A phenylalanine on a helix of the ribosomal silencing factor RsfS, from Bacillales, offered its ring to the light chain of an antibody Fv. Beside it sat a tyrosine, which both antibody chains touched.

Target sequence: MTLDLVEVAKLAVQAAEEKKAVRPVILDIQGLSVIADYFVIASGHSEKQVQSIATGVKDSLEEAGVHVRGVEGYDQGRWVLIDAGDVVIHIFHRDERDFYDLERLWGDAKTVGVQ

Starting Fv: VH: QVQLQQSDAELVKPGASVKISCKASGYTFGFYVIHWAKQKPEQGLEWIGYIQTDRGSAKYNEKFKGKATLTADKSSSTAYMQLNSLTSEDSAVYFCKRLPPDHWGQGTTLTVSS VL: DIQMTQSPASLSVSVGETVTITCRASENIDNNLAWYQQKQGKSPQLLVYAASNLEDGVPSRFSGSGSGTQYSLKINSLQSEDFGSYYCQHLEGGPITFGGGTRLEIK

Predicted structure:
């Protein structure tokens, strides 16, 4: 059984929540870009927690049969990007999330209800 | 290693156009925004605009609308800035930068002959 | 449009002194402010992001503070490598505004 893409995004949110991530959100970017269909954005309180959240998300996706094509920024733990193809997951240190405000850059995207 | 490599310095005539390139490496180009800034000699930095490299959507400082055009080529991981109708006021160093995390190109010096 | 007023425009100081550079925004920018150092002939380099967070590799003698419309960069015990130009930058989900800059010179 193949997971629907929104269900992949929700799985990433669930995995992030198990690691105590702050304010996970799903952005529906279908029709706005070809790079992905969904962004997942969440934050951690520390560099170590960001790394833990990222590992938890990656492991949960792979266990569900979702191929992770790459991970960027893991070593610094400030902004980790997990490329799962049509779903891209962004895990920020909380200070970086509001400063860079990826959500404003994609403000024309619809939010999928989580939280 | 994240790197932004800009094209070489340009010497051009007034009224011409120039296209400055910013080639990215060490990361996935389409996931990040590229900003451009101008710095005239012994003056401060001035923001020109940014481009969302995945969808080609650009936003400009009003001062640079009509002057600058930002584009991106995902297949070559390269962002471009074209400057039109050049005058001596366009002589400056131009930087590209990725955000976040913060990375700058080395700068491209543009000299418009008087 | 948000304007960033940076002061002083230049400063002549000796090694070992403490320096404070200020940046005032025309309206509340909610700590969406960065500080950059630029040495002559080089690209700017990030020192502080989100008003008070020190970028990795930046010496602890640098610190940022402030909120609302008023922000400061402080350099304790100035070192010879700290001379150059400093800029504040407002970032708001894309658009950027730079302060006018501060040139820090050896006395």
């Amino acid at each position: 059984m193949t997971l629907d893409l929104v269900e992949v995004a929700k799985l990433a949110v669930q995995a992030a929540e198990e690691k105590k991530a702050v304010r996970p959100v799903i952005l529906d970017i279908q029709g706005l870009s070809v790079i992905a269909d969904y962004f997942v954005i969440a934050s951690g309180h520390s560099e170590k927690q960001v790394q833990s959240i990222a590992t938890g998300v990656k492991d949960s996706l792979e266990e569900a049969g979702v191929h992770v094509r790459g991970v960027e920024g893991y070593d610094q733990g400030r902004w980790v990007l997990i490329d799962a193809g049509d779903v891209v997951i962004h895990i920020f240190h909380r200070d970086e999330r509001d400063f860079y405000d990826l959500e404003r850059l994609w403000g024309d995207a619809k939010t999928v209800g989580v939280q | 290693q994240v790197q932004l490599q800009q094209s070489d310095a340009e010497l051009v005539k007034p009224g011409a156009s120039v296209k400055i390139s910013c080639k990215a490496s060490g990361y996935t180009f389409g996931f990040y925004v590229i900003h451009w800034a101008k710095q005239k000699p012994e003056q401060g930095l001035e923001w020109i605009g940014y481009i969302q490299t995945d969808r080609g959507s650009a936003k400009y400082n009003e001062k640079f609308k009509g002057k600058a055009t930002l584009t991106a080529d995902k297949s070559s991981s390269t962002a471009y800035m074209q400057l039109n109708s050049l005058t001596s006021e366009d002589s400056a160093v131009y930087f590209c930068k990725r955000l976040p995390p913060d990375h700058w190109g080395q700068g491209t010096t543009l000299t418009v002959s008087s | 449009d948000i304007q960033m007023t940076q002061s002083p425009a230049s400063l002549s100081v000796s090694v070992g002194e403490t320096v404070t550079i200020t940046c005032r925004a025309s309206e509340n920018i909610d700590n969406n402010l960065a500080w950059y150092q630029q040495k002559q002939g080089k690209s700017p380099q990030l020192l502080v992001y989100a008003a008070s967070n020190l970028e990795d590799g930046v010496p602890s003698r640098f610190s940022g503070s402030g909120s609302g419309t008023q922000y400061s960069l402080k350099i304790n015990s100035l070192q010879s490598e700290d001379f150059g130009s400093y800029y504040c930058q407002h970032l708001e989900g894309g658009p950027i505004t730079f302060g006018g800059g501060t040139r820090l010179e050896i006395k």

The structures and every shift in binding described here came from computation, not experiment. Residues are numbered sequentially along each chain, not by an antibody scheme.

Those two rings were target F99 and Y100. Nearby, the target presented a strand surface (E72, W79, L81, D83, V88), a loop (S33, I35) and a helical stretch (R104, L105, W106). Each candidate was made from, and compared with, the best design so far, called the baseline.

## Candidate 1: both CDR3 loops

Heavy P100M + heavy P101M + light E92H greatly reduced predicted binding. Heavy P100 had rested on target W79 and Y100, heavy P101 had grazed them, and light E92 had formed a salt bridge with target R104. The new complex could not be modelled reliably. Removing prolines may have loosened CDR-H3, but no swap could be singled out.

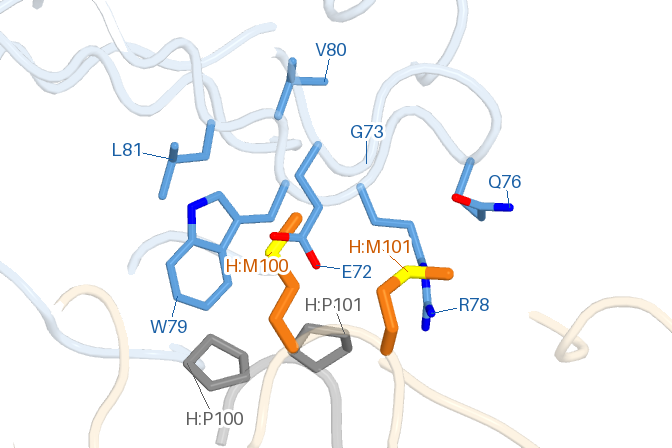
Heavy P100M + P101M near target R78 and W79, with old side chains gray, new ones orange and target residues blue. In every panel, a dashed line is a polar contact in that particular model; the discussion ignores those that don't recur across predictions.

## Candidate 2: CDR-H3 and CDR-L2

Heavy P100Y + heavy D102M + light A50V was expected to hurt badly. Besides replacing the proline on target W79 and Y100, it changed marginal contacts: heavy D102 with target Y100, and light A50 with target D95 and F99. No dependable structure emerged, so crowding by the larger side chains remained a guess.

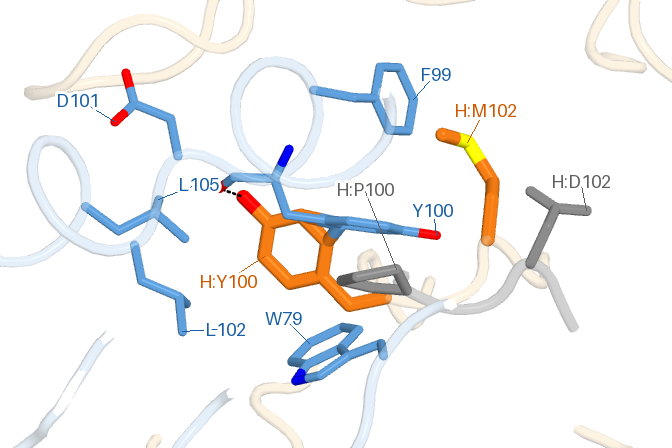
Heavy P100Y + D102M near target W79, F99 and Y100.

## Candidate 3: light 91

With light L91D, predicted binding fell sharply. The leucine had lain against target F99 and Y100, whereas aspartate reached only F99. Heavy P100 also left target W79, heavy Y32 left target L81, and light A34 left target F99. Burying a carboxylate beside aromatic rings costs hydration, which probably unsettled the interface.

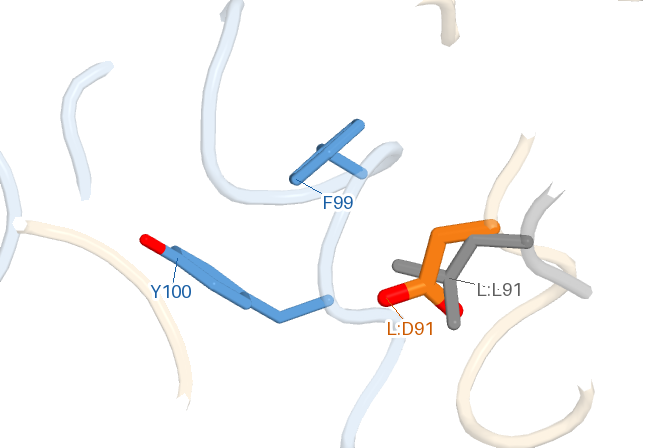
Light L91D beside target F99 and Y100.

## Candidate 4: light 32

Light N32R improved predicted binding and became the baseline. In CDR-L1, asparagine had only brushed target D98 and F99. Arginine packed against F99, hydrogen-bonded to the D98 backbone and formed a salt bridge with target D101. Its long stem and positive tip appeared to suit a ring flanked by acids.

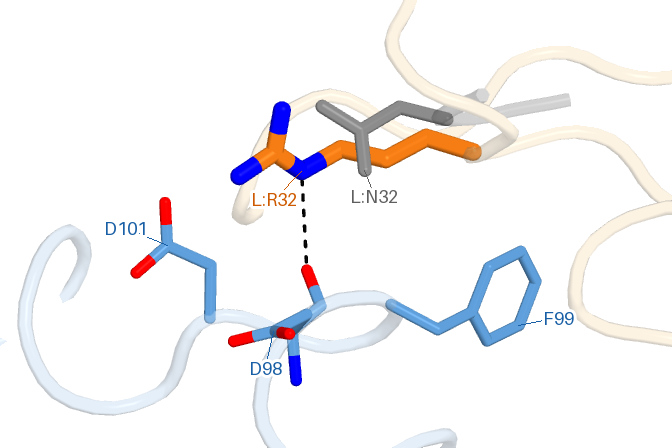
Light N32R with target D98, F99 and D101.

## Candidate 5: CDR-H1 and the CDR3 loops

Predicted binding was reduced by heavy Y32G + heavy L99I + light G93L. Glycine gave up the tyrosine's hydrogen bond to target E72 and its packing on target L81. Heavy I99 touched target Y100 as leucine had, while light L93 gained packing on target L102 and L105. The missing tyrosine plausibly outweighed that gain, though it was never tested alone.

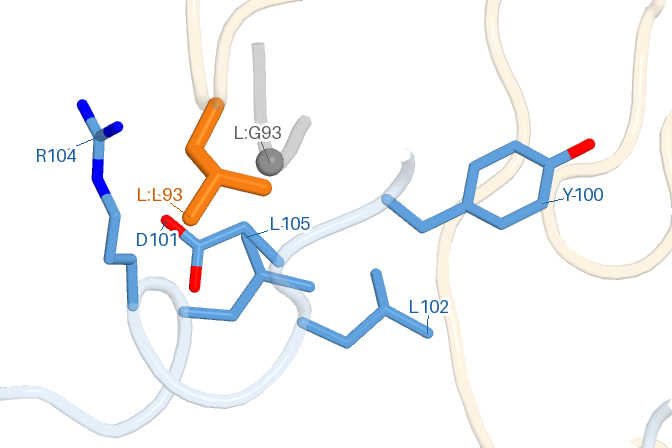
Light G93L near target L102, R104 and L105.

## Candidate 6: CDR-H1 and CDR-H3

Heavy F31Y + heavy L99I + heavy P100H was expected to hurt. Heavy Y31 kept the phenylalanine's contacts with target I35, L81 and V88, and hydrogen-bonded to target D83. Heavy H100 retained target W79 and Y100 and reached target R78. Both it and the heavy I99 backbone hydrogen-bonded to target Y100. These richer contacts did not explain the decline.

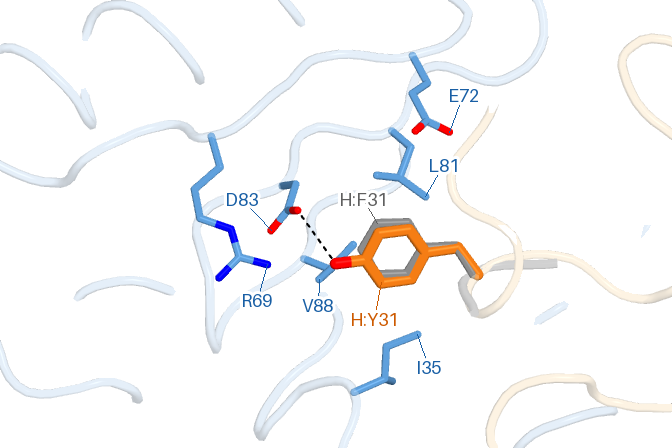
Heavy F31Y among target I35, L81, D83 and V88.

## Candidate 7: heavy 31

Heavy F31L caused a large drop in predicted binding. Leucine still met target I35, L81 and V88, but exchanged target D83 for F39, and heavy T28 lost a hydrogen bond to target E72. A flat ring probably filled this hydrophobic patch and positioned CDR-H1 better than a branched chain.

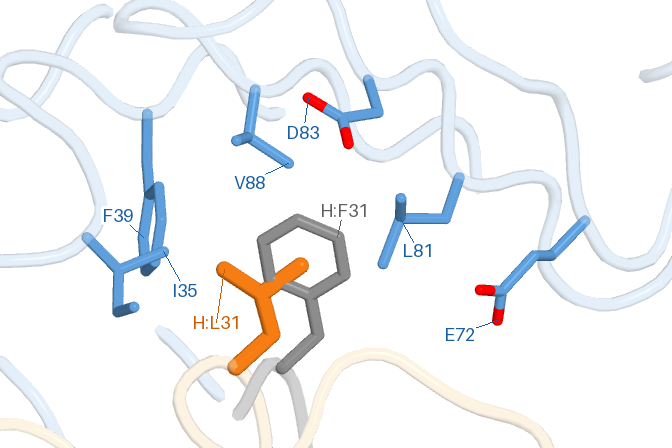
Heavy F31L among target I35, F39, L81 and V88.

## Candidate 8: heavy 99, light 51 and light 95

For heavy L99I + light A51L + light P95Q, predicted binding improved, and all three swaps entered the baseline. Isoleucine packed against target Y100 like leucine before it. Neither light position touched the target consistently before or after, and light R32 lost its salt bridge to target D101. The contacts left the gain unexplained, and no single swap could take credit.

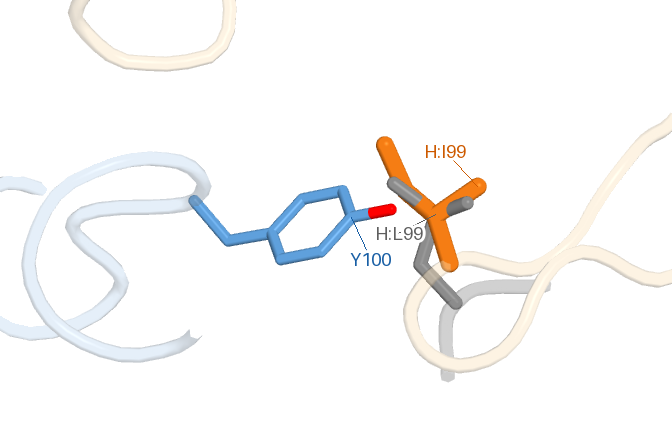
Heavy L99I beside target Y100.

## Candidate 9: heavy 28, heavy 52 and light 91

Heavy T28I + heavy Q52M + light L91K reduced predicted binding severely. Heavy T28 had hydrogen-bonded to target E72, heavy Q52 to the backbone of target L105, and light L91 had covered target F99 and Y100. The new arrangement was too uncertain to read. Chemically, the swaps removed polar partners and placed a charge against rings.

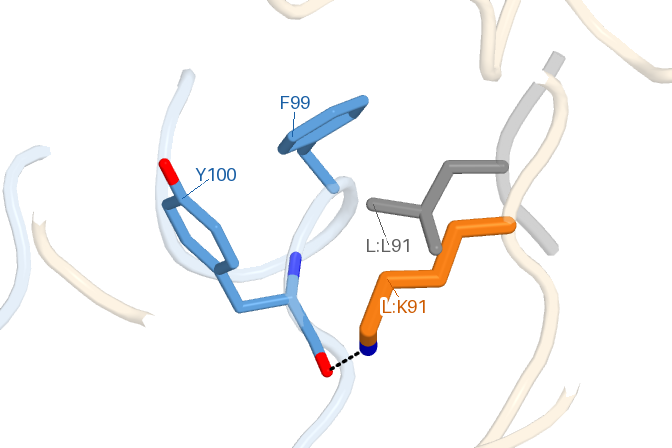
Light L91K near target F99 and Y100.

## Candidate 10: heavy 31, heavy 52 and light 91

Heavy F31L + heavy Q52M + light L91K was expected to hurt greatly. It altered the residues facing the target's strand patch, L105 backbone and paired rings, and yielded no trustworthy complex. Heavy F31L had been costly alone, so this said little about its companions.

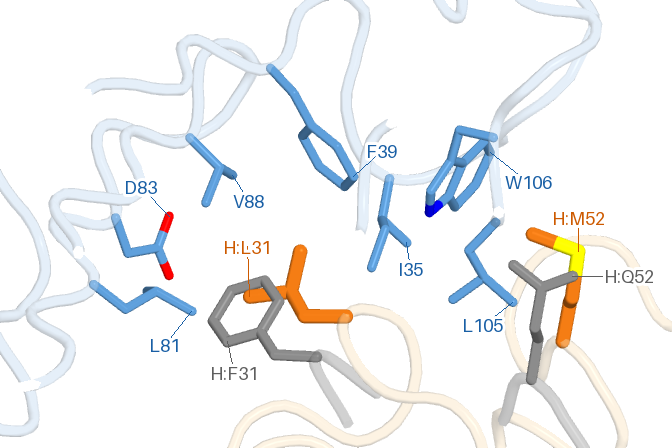
Heavy F31L + Q52M near target I35, L81, L105 and W106.

## Candidate 11: heavy 28

On its own, heavy T28I reduced predicted binding. The backbone hydrogen bond to target E72 survived, but packing replaced the one from the hydroxyl. Light Y49 and E55 also lost contacts with target R78. Isoleucine branches like threonine, so the missing hydroxyl was the likely cause.

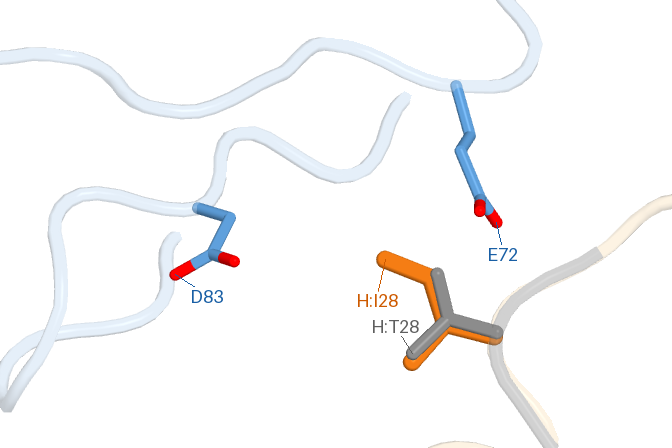
Heavy T28I near target E72 and D83.

## Candidate 12: three acidic residues

Predicted binding dropped steeply with heavy D54E + light E55L + light E92Y. The longer heavy E54 still touched target S33 and I35, but lost the S33 hydrogen bond and the packing on target W106. Light L55 abandoned the salt bridge to target R78, and light Y92 traded the one to target R104 for a hydrogen bond. Lost charge pairing may have contributed, but the swaps were not separated.

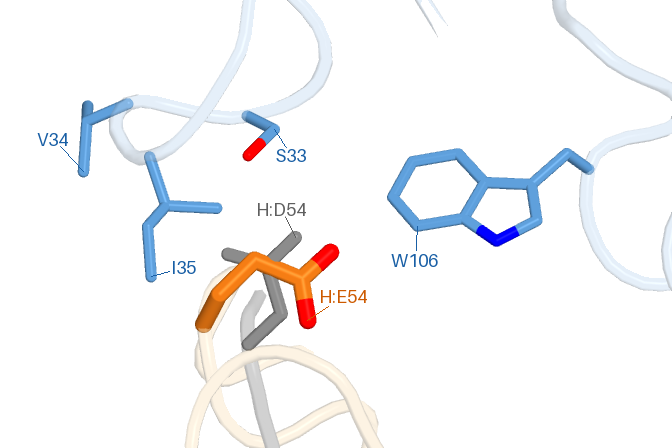
Heavy D54E near target S33, I35 and W106.

## Candidate 13: CDR-H1 and CDR-H2

Heavy F31S + heavy Q52M + heavy D54E left predicted binding much reduced. The original residues had covered the target's strand patch and hydrogen-bonded to its L105 backbone and S33. Their replacements could not be placed with confidence, although serine seemed too small and polar to substitute for the ring.

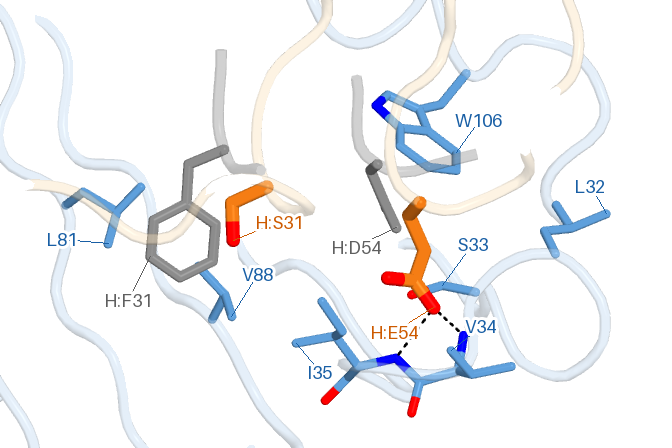
Heavy D54E + F31S near target S33, I35, L81 and W106.

## Candidate 14: light 91 revisited

Light L91K alone was expected to hurt. Lysine kept leucine's packing on target F99 and Y100 and added hydrogen bonds to their backbones, while light Y49 lost F99 and heavy R55 lost its bond to target L105. As with aspartate, charge seemed unwelcome, though lysine's hydrocarbon stem may have softened the cost.

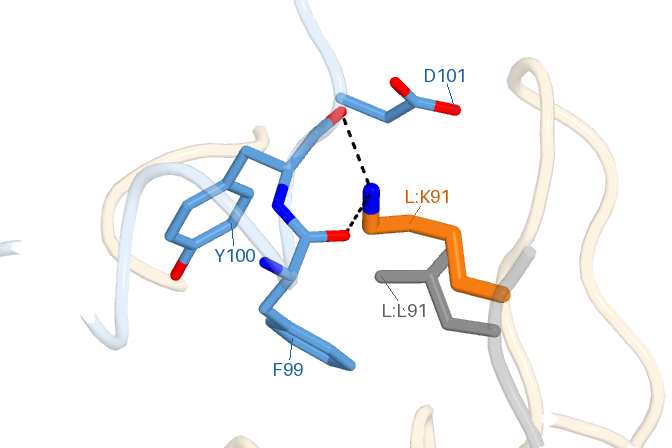
Light L91K with target F99, Y100 and D101.

## Candidate 15: heavy 30, light 32 and light 50

Heavy G30V + light R32M + light A50W left predicted binding essentially unchanged, and was not carried forward. Valine firmed up a faint contact with target I35. Methionine kept target F99 without arginine's like charge near target R104, and tryptophan extended alanine's F99 contact to target D95 and D98. Elsewhere, heavy R55 lost its salt bridge to target D108 and light Y49 its hydrogen bond to target R78, so gains and losses may have cancelled.

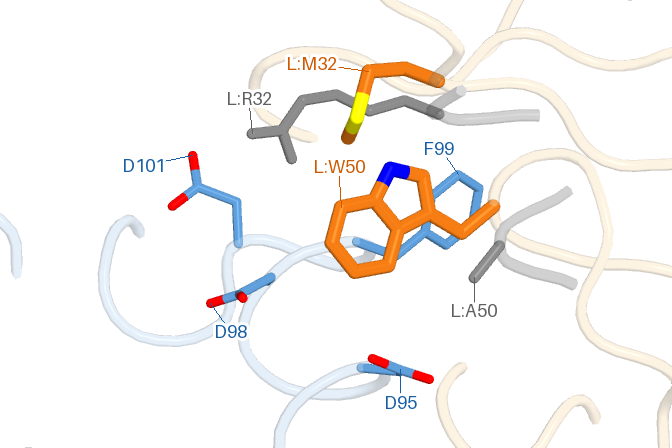
Light A50W + R32M near target D95, D98 and F99.

## Candidate 16: heavy 31 revisited

Heavy F31L, on the newer baseline, again reduced predicted binding sharply. Leucine once more exchanged target D83 for F39. This time heavy T28 lost its hydrogen bonding to target E72 entirely, and heavy Y32 left target W79, supporting the idea that the ring held CDR-H1 in place.

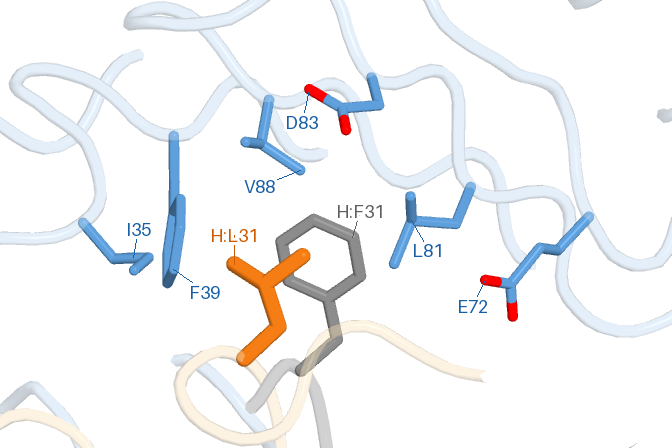
Heavy F31L near target I35, F39, E72 and L81.

## Candidate 17: light 92

Predicted binding was reduced by light E92G. Glutamate had packed against target R104 and formed a salt bridge with it, whereas glycine made no lasting contact. That pairing probably mattered, though added loop flexibility could also have contributed.

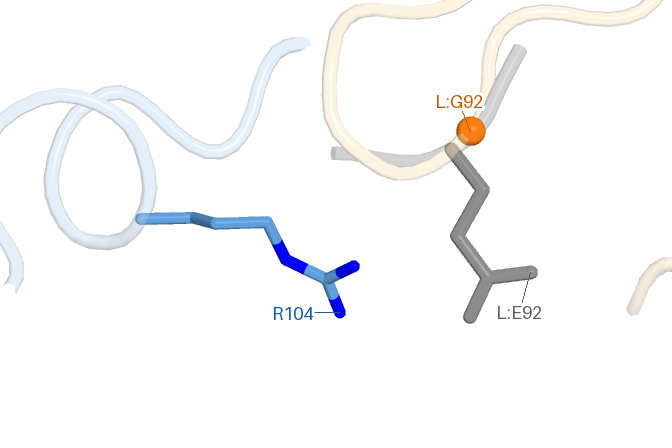
Light E92G beside target R104.

## The final design

The best design was candidate 8, carrying heavy L99I + light N32R + light A51L + light P95Q. Its predicted binding was greatly improved over the start, with moderate confidence in the modelled interface.

Final Fv: VH: QVQLQQSDAELVKPGASVKISCKASGYTFGFYVIHWAKQKPEQGLEWIGYIQTDRGSAKYNEKFKGKATLTADKSSSTAYMQLNSLTSEDSAVYFCKRIPPDHWGQGTTLTVSS VL: DIQMTQSPASLSVSVGETVTITCRASENIDNRLAWYQQKQGKSPQLLVYALSNLEDGVPSRFSGSGSGTQYSLKINSLQSEDFGSYYCQHLEGGQITFGGGTRLEIK

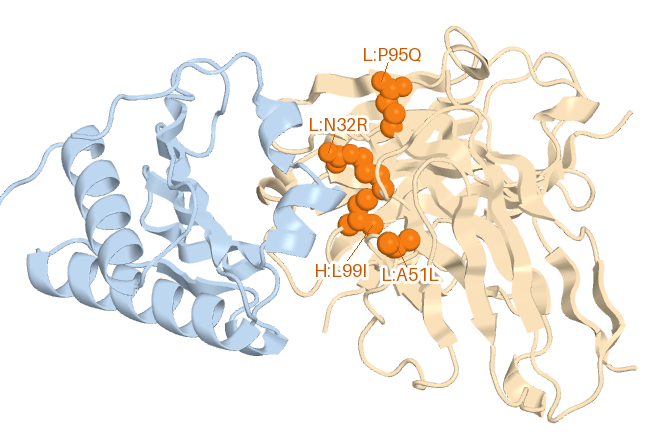
The final complex, with the target pale blue, the binder pale orange and side chains that differ from the start as orange spheres.

The predictions favored phenylalanine at heavy 31 against target I35, L81 and V88, and uncharged, hydrophobic leucine at light 91 against target F99 and Y100. They favored a long side chain at light 32 beside target F99: arginine helped, and methionine was tolerated alongside other swaps. At the edges, they preferred a hydroxyl at heavy 28 for target E72 and an acid at light 92 for target R104.

Evidence from combined swaps, which was less certain, favored keeping heavy Y32, Q52, D54 and P100 and light E55. The predictions argued against shrinking the heavy 31 ring, putting a charge at light 91, or stripping polar partners from the target's charged residues, even where new contacts appeared in exchange.